A phenylalanine on a loop of the target, a bacterial RNA methyltransferase, sits at the center of this binding site, with methionines, arginines and lysines around it. The binder is a nanobody. Every structure and outcome here is a computer prediction, and none has been measured.

Target sequence: MVQRIAALLPDAEQRRMFGGRAFFADGNMLVCVRKDESLMVRVGAADYEAALAEPGVGPCDGTGRPMRGWVVVRPASLEGDALAHWVGRASAFVATLPPK

Starting nanobody: QVQLQESGGGLVQPGGSLRLSCSASGSDFLIDIMGWYRQALGKQRELVANIDLGGDTEYIDSVKGRFTISRDNAKNMVYLQMNSLKPEDTAVYFCNAKAYARSDLDTPYDYWGQGTQVTVSS

Folding the sequences together gives this model.
């Protein structure tokens, strides 16, 4: 999965984080590939409820407290063109943020 | 804003065992790496073991095969099972957490517990 995302985001900085691989644009994290191949995706507050309602999508929480604006997508929901759609949603949101 | 609380230290004879525990509490942080460091009297603090959120571990050579680090991600707990203890393991053991603010995932913060004494002597 890391290689598929790197092809979609050729200019993104990558960091080892959270036991996986995180991708950054101008200092803002877009996505993080987890060890189980699930994808942590930054969708932002406005898109959050709609993203959560999609199949195979759940809240991102590390301690039982959801991070609003972040979702986790199951590997089965990232097959085919679905990965590019989720990376695209993260890229669209992060493009609205100031560079860091 | 991450608070770390160690427990499980004490006095034990050579060859004995202890289990250290550390709980992490706090809000607005994601905890990535948790670990144990130790500091013997008159020495610099050294890494003993760490474990990342994915379960990957690192140990210093002197404890490999004797110490086991583990974590419970749901409870934000980290454990150090110490077997076959030697006098050279005598130190204050510190819990450590590397964490990120939920609002800013590009800046890591290090948090430290107050330490728990482990003494191995006959």
């Amino acid at each position: 999965m890391v290689q598929r995302i790197a092809a979609l985001l050729p200019d993104a900085e990558q960091r080892r984080m959270f036991g996986g691989r995180a991708f950054f644009a101008d200092g803002n994290m877009l996505v993080c590939v987890r060890k189980d191949e699930s994808l942590m995706v930054r969708v932002g507050a406005a898109d959050y409820e709609a993203a959560l309602a999609e199949p195979g999508v759940g809240p991102c929480d590390g301690t039982g407290r959801p991070m609003r604006g972040w979702v986790v997508v199951r590997p089965a929901s990232l097959e085919g063109d679905a990965l590019a759609h989720w990376v695209g949603r993260a890229s669209a949101f992060v493009a609205t943020l100031p560079p860091k | 804003q991450v608070q770390l609380q160690e427990s499980g230290g004490g006095l034990v004879q050579p060859g004995g065992s202890l289990r250290l525990s550390c709980s992490a509490s706090g809000s607005d942080f994601l905890i990535d790496i948790m670990g144990w460091y130790r500091q013997a009297l008159g020495k610099q603090r050294e890494l003993v073991a760490n474990i990342d959120l994915g379960g990957d571990t690192e140990y210093i050579d002197s404890v490999k095969g004797r110490f086991t680090i583990s974590r419970d991600n749901a409870k934000n707990m980290v454990y150090l099972q110490m077997n076959s203890l030697k006098p050279e393991d005598t130190a204050v053991y510190f819990c450590n957490a590397k964490a990120y603010a939920r609002s800013d995932l590009d800046t890591p913060y290090d948090y430290w517990g107050q330490g728990t004494q482990v003494t191995v002597s006959s």

Numbering runs sequentially along each chain, without an antibody scheme. That phenylalanine is target Phe18, and all three binding loops begin against it: Leu30 and Asp32 from CDR1, Leu53 from CDR2, and Tyr100 and Leu105 from CDR3. Each mutant is made from, and compared with, the best design so far, called the working design.

The first mutant, glutamate in place of Asp106, is predicted to enhance affinity. The aspartate only grazes the target. Glutamate forms salt bridges with target Arg42 and Lys100, hydrogen-bonds to the backbone of Met29, and rests against Phe24, Asn28 and Lys100. Its extra methylene probably brings the same charge within reach of these partners. Glu106 joins the working design.

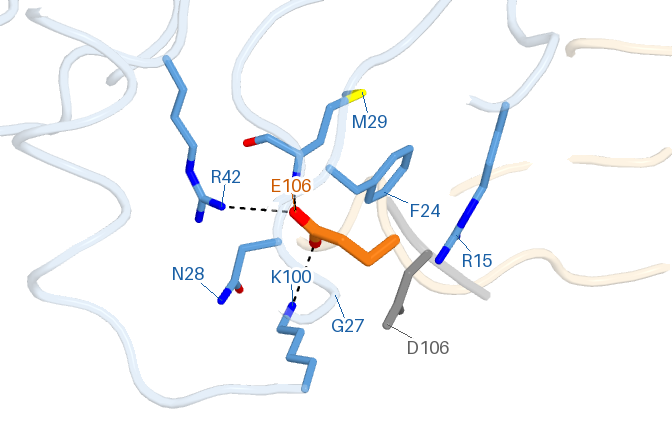
Glutamate (orange) in place of Asp106 (gray), with target residues in blue, including Phe24, Met29, Arg42 and Lys100. Here and below, any dashes link polar atoms that lie close in one sampled model; some don't hold up in repeat predictions, and the text doesn't count them.

For the mutant with proline in place of Ser103, modelled binding is about the same. This CDR3 serine has no lasting contact, whereas the proline's backbone hydrogen-bonds to target Trp70. Binder Asp104 also gains a salt bridge to target Arg42, and binder Leu105 gains packing against target Phe18. The added contacts bring no clear benefit, so serine stays.

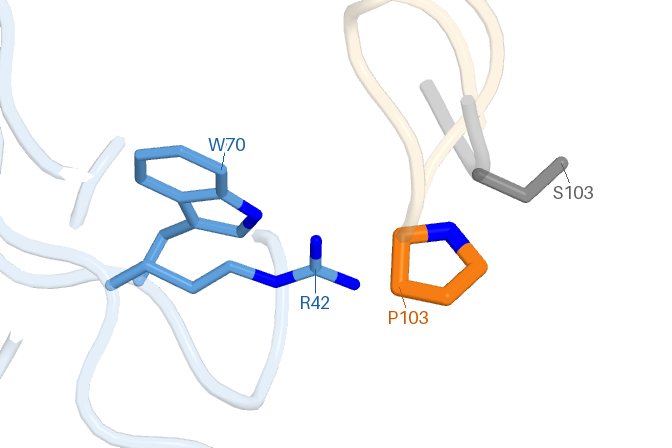
Proline in place of Ser103, with target Arg42 and Trp70.

With tyrosine in place of Phe29 and phenylalanine in place of Asp32, predicted affinity is far lower. Binder Phe29 only brushes target Thr63, but Asp32 lies against target Met17 and Phe18 and hydrogen-bonds to the latter's backbone. The mutant cannot be placed reliably. A bulky ring unable to make that bond is a plausible cause, though neither substitution is tested alone.

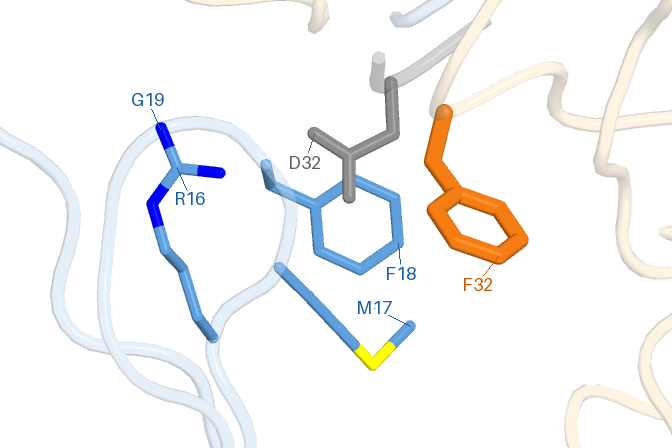
Phenylalanine in place of Asp32, with target Met17 and Phe18.

Next to the working design, the mutant with tyrosine in place of Asp52 and alanine in place of Gly54 is expected to bind far worse. Beforehand, Asp52 pairs with target Arg16, and the Gly54 backbone hydrogen-bonds to target Lys35. Afterward, no trustworthy arrangement emerges. Lost charge, added bulk or reduced backbone freedom could each upset CDR2.

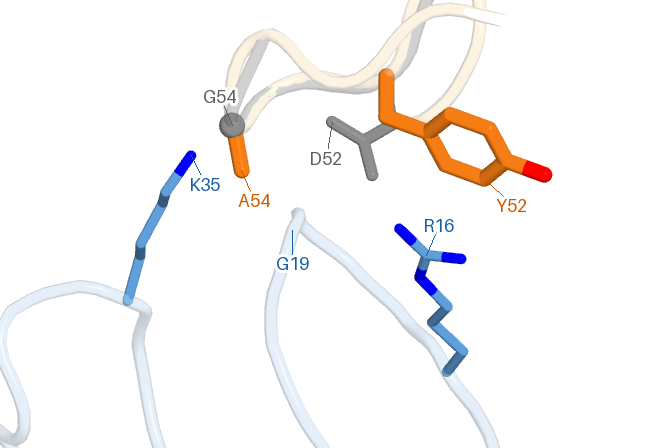
Tyrosine in place of Asp52 and alanine in place of Gly54, laid onto the earlier pose, with target Arg16 and Lys35.

The prediction for serine in place of Asp28 and valine in place of Asp32 is that binding goes sharply down. In the working design Asp28 merely skims target Arg65, while Asp32 holds the backbone of target Phe18. The mutant's position is uncertain. Valine's side chain cannot hydrogen-bond, so suspicion again falls on losing Asp32, without proof.

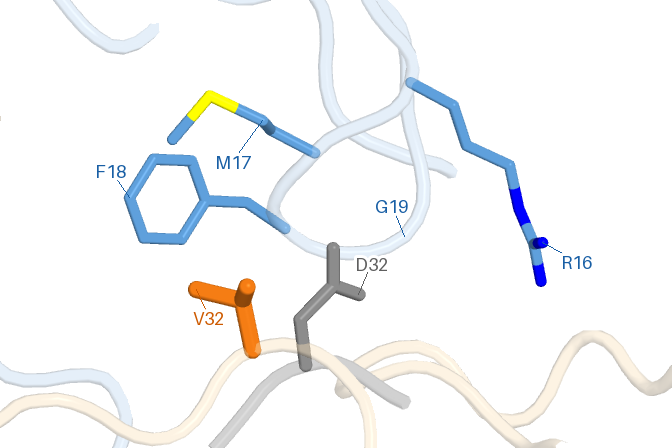
Valine in place of Asp32, with target Met17 and Phe18.

The binder bearing methionine in place of Leu30 is predicted to engage the target about as tightly as the working design does. Leucine touches target Phe18, Gly62 and Met67. Methionine keeps Phe18 and Met67, trading Gly62 for Met40 and Cys60. One greasy side chain seems to stand in for another, and leucine remains.

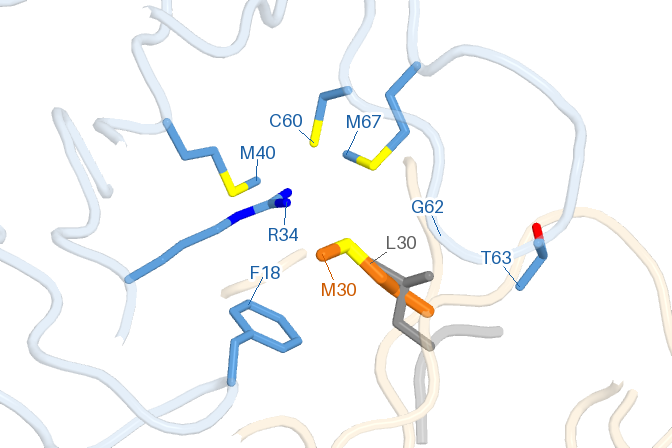
Methionine in place of Leu30, with target Phe18, Met40, Cys60 and Met67.

Glutamine in place of Asp52 is computed to reduce affinity. The salt bridge to target Arg16 gives way to a glancing contact with target Gly19. This single substitution suggests that a short, acidic side chain suits this basic corner better than a longer, neutral one.

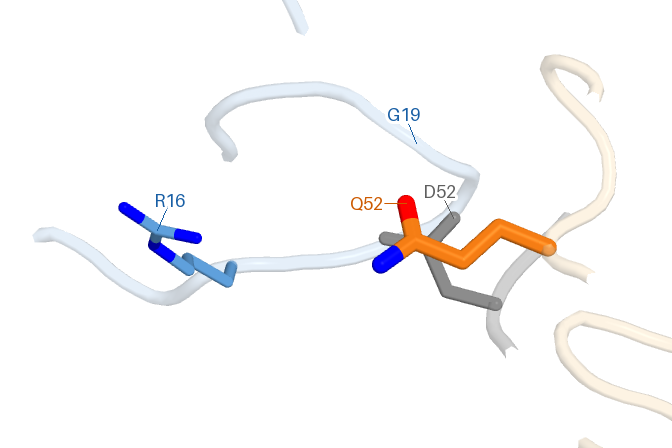
Glutamine in place of Asp52, with target Arg16 and Gly19.

For phenylalanine in place of Leu30, the modelled interface binds much as before. The ring keeps leucine's contacts with target Phe18 and Gly62 and exchanges Met67 for Thr63. The position appears to accept hydrophobic side chains of several shapes without rewarding extra size, and Leu30 is retained.

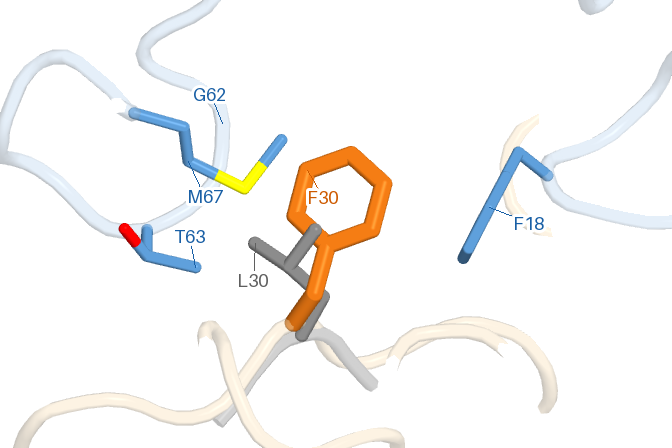
Phenylalanine in place of Leu30, with target Phe18, Gly62, Thr63 and Met67.

With histidine in place of Tyr100, expected affinity is similar. Tyrosine covers target Met17 and Phe18, and the smaller ring reaches only Phe18. Elsewhere, binder Glu106 gains packing against target Met29, while binder Leu30 loses target Met67. A ring against Phe18 may be enough here. The working design keeps tyrosine.

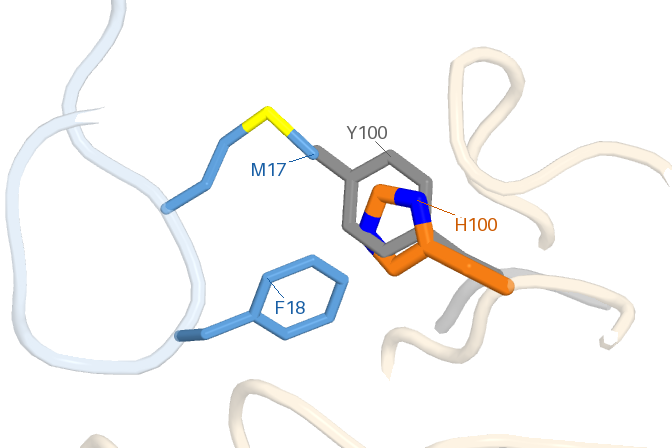
Histidine in place of Tyr100, with target Met17 and Phe18.

Beside the working design, the mutant with threonine in place of Asp28 and glutamate in place of Leu53 is predicted to bind about equally well. Threonine gives up only a faint touch on target Arg65. Glutamate still leans on target Phe18, presumably using its methylenes much as leucine uses its own carbons. Neither substitution is adopted.

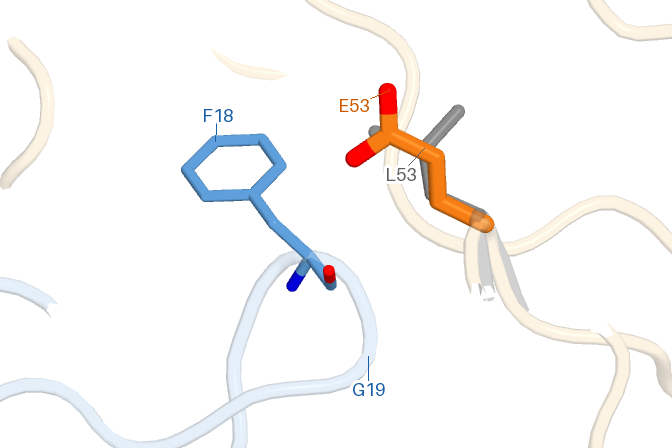
Glutamate in place of Leu53, with target Phe18 and Gly19.

The call for asparagine in place of Glu106 is that computed binding stays roughly flat. Glutamate's packing, its bond to the target backbone and its salt bridges to target Arg42 and Lys100 are replaced by a hydrogen bond to target Arg15. Binder Asp52 also loses its bridge to target Arg16. The contacts do not explain why this costs so little, but the result cautions against crediting glutamate's earlier gain to charge alone. Glu106 stays.

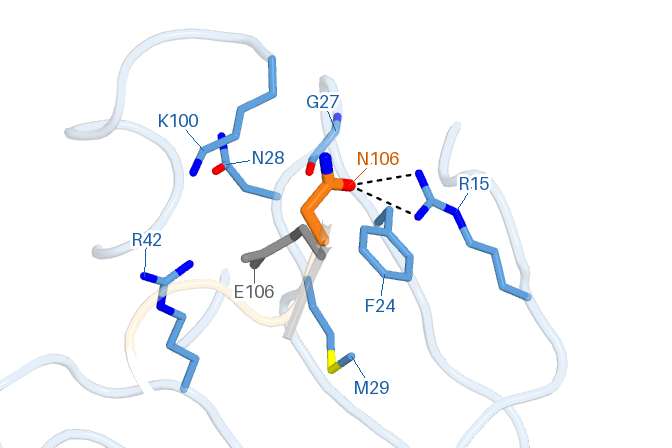
Asparagine in place of Glu106, with target Arg15, Arg42 and Lys100.

The binder bearing proline in place of Ala101 and valine in place of Arg102 is predicted to engage the target more tightly. Neither residue at 101 makes steady contact. Arg102 hydrogen-bonds to target Thr63 and the backbones of Arg65 and Pro66, and lies against Arg65 and Met67, but it puts its positive charge near that of Arg65. Valine keeps only the Met67 contact. The backbones of binder Asp28 and Phe29 now bond to target Thr63, while binder Asp52 loses its salt bridge.

Relief of charge repulsion may help, as may a loop stiffened by proline, and the two cannot be separated. Both substitutions enter the working design.

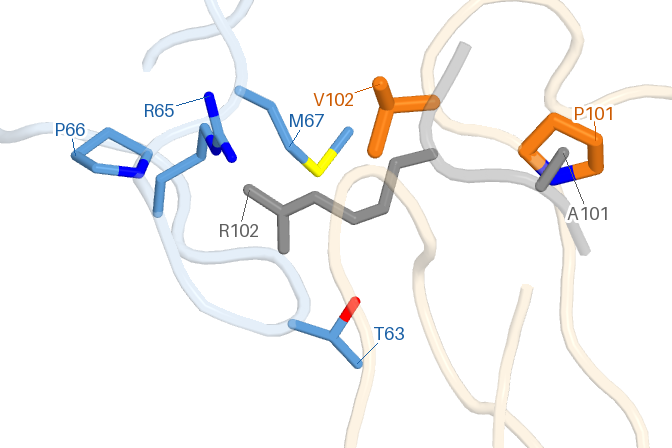
Proline in place of Ala101 and valine in place of Arg102, with target Thr63, Arg65, Pro66 and Met67.

Proline in place of Asp28, with isoleucine in place of Leu53, is computed to reduce affinity greatly. By now Asp28 has a salt bridge to target Arg65 and a backbone hydrogen bond with target Thr63. Proline makes neither, and binder Phe29 also loses its bond to Thr63. Isoleucine still meets target Phe18. Proline, rigid and lacking an amide hydrogen, is the likelier culprit, although isoleucine may contribute.

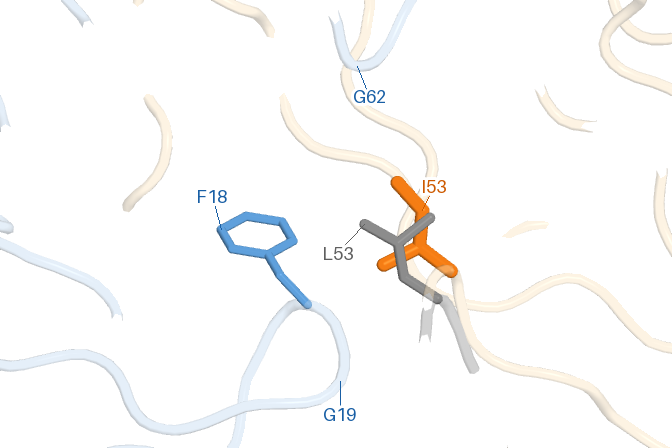
Isoleucine in place of Leu53, with target Phe18, Gly19 and Gly62.

For tyrosines in place of both Asp52 and Leu53, the modelled interface binds far worse. Position 52 goes from grazing target Gly19 to lying against Arg16, while position 53 leaves target Phe18 and scarcely reaches Gly62. Binder Leu30 picks up target Gly62 and Thr63, but binder Asp28 and Phe29 lose their hydrogen bonds to Thr63. Two large rings in CDR2 may shift the binder enough to disturb CDR1.

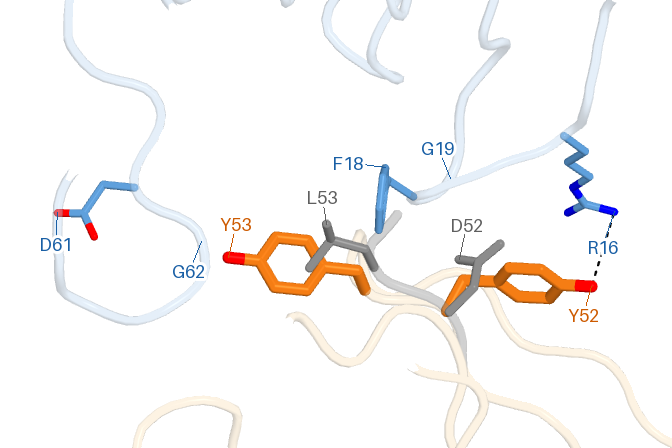
Tyrosines in place of Asp52 and Leu53, with target Arg16, Phe18 and Gly62.

With proline in place of Leu30, predicted affinity is far lower. Leucine nestles against target Phe18 and Met67, and the mutant has no dependable placement. Since methionine and phenylalanine are tolerated in an earlier working design, the trouble probably lies in proline's short reach or its constraint on the backbone.

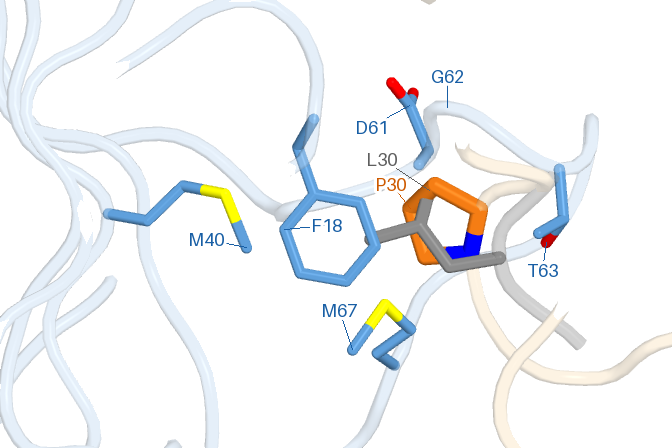
Proline in place of Leu30, with target Phe18, Thr63 and Met67.

Next to the current working design, a mutant with proline in place of Ser103 is expected to bind better. As before, a serine without steady contacts becomes a proline whose backbone bonds to target Trp70. Binder Asp104 gains its bridge to target Arg42 and binder Leu105 settles against target Phe18, although binder Asp28 loses its backbone bond to target Thr63.

The same contacts appeared when this substitution was neutral, so they alone do not explain the gain. Its neighbors are now Pro101 and Val102, which may favor a loop shape that proline fits. Pro103 is kept.

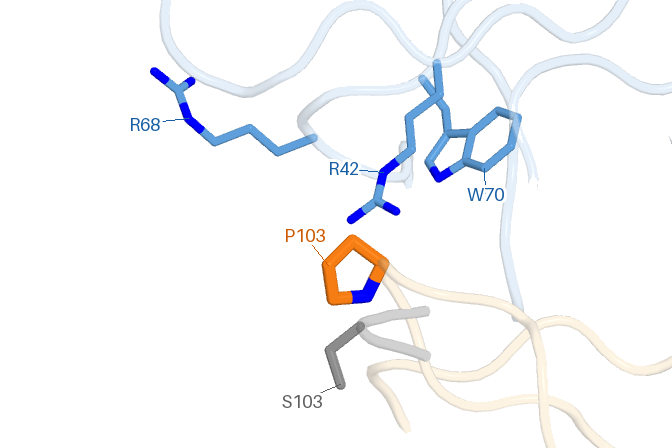
Proline in place of Ser103, with target Arg42, Arg68 and Trp70.

The best design overall carries Pro101, Val102, Pro103 and Glu106, all in CDR3. It is predicted to bind far better than the starting nanobody, and its interface is modelled with confidence.

Final nanobody: QVQLQESGGGLVQPGGSLRLSCSASGSDFLIDIMGWYRQALGKQRELVANIDLGGDTEYIDSVKGRFTISRDNAKNMVYLQMNSLKPEDTAVYFCNAKAYPVPDLETPYDYWGQGTQVTVSS

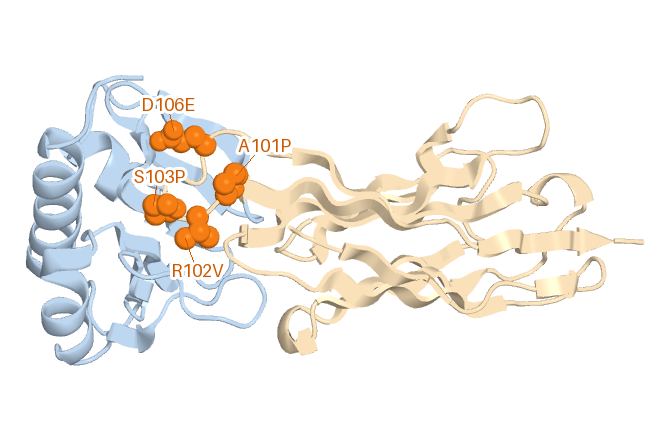
The final complex, with the target pale blue, the binder pale orange and side chains that differ from the start as orange spheres.

The predictions favor a binder that surrounds target Phe18 and the nearby methionines with nonpolar surface, supplied here by Leu30, Leu53, Tyr100, Val102 and Leu105. There is some latitude: binder position 30 accepts methionine or phenylalanine, 100 accepts histidine, and 53 tolerates glutamate in a paired substitution.

Around that core, they favor acidic side chains. Binder Asp32 bonds to the backbone of target Phe18, binder Asp52 and Asp56 face the target's Arg16 and Lys35 patch, and binder Asp104 and Glu106 face its Arg42 and Lys100 patch, though asparagine does about as well at 106. The roles of Asp56, Asp104 and Leu105 rest on modelled contacts alone. In CDR3, the preferred combination is a small hydrophobic residue at 102 flanked by prolines, instead of an arginine beside target Arg65.

The predictions disfavor proline at binder position 30 and glutamine at 52. On the less certain evidence of paired substitutions, they also argue against proline at 28, hydrophobic replacements for Asp32, and bulky rings at 52 and 53.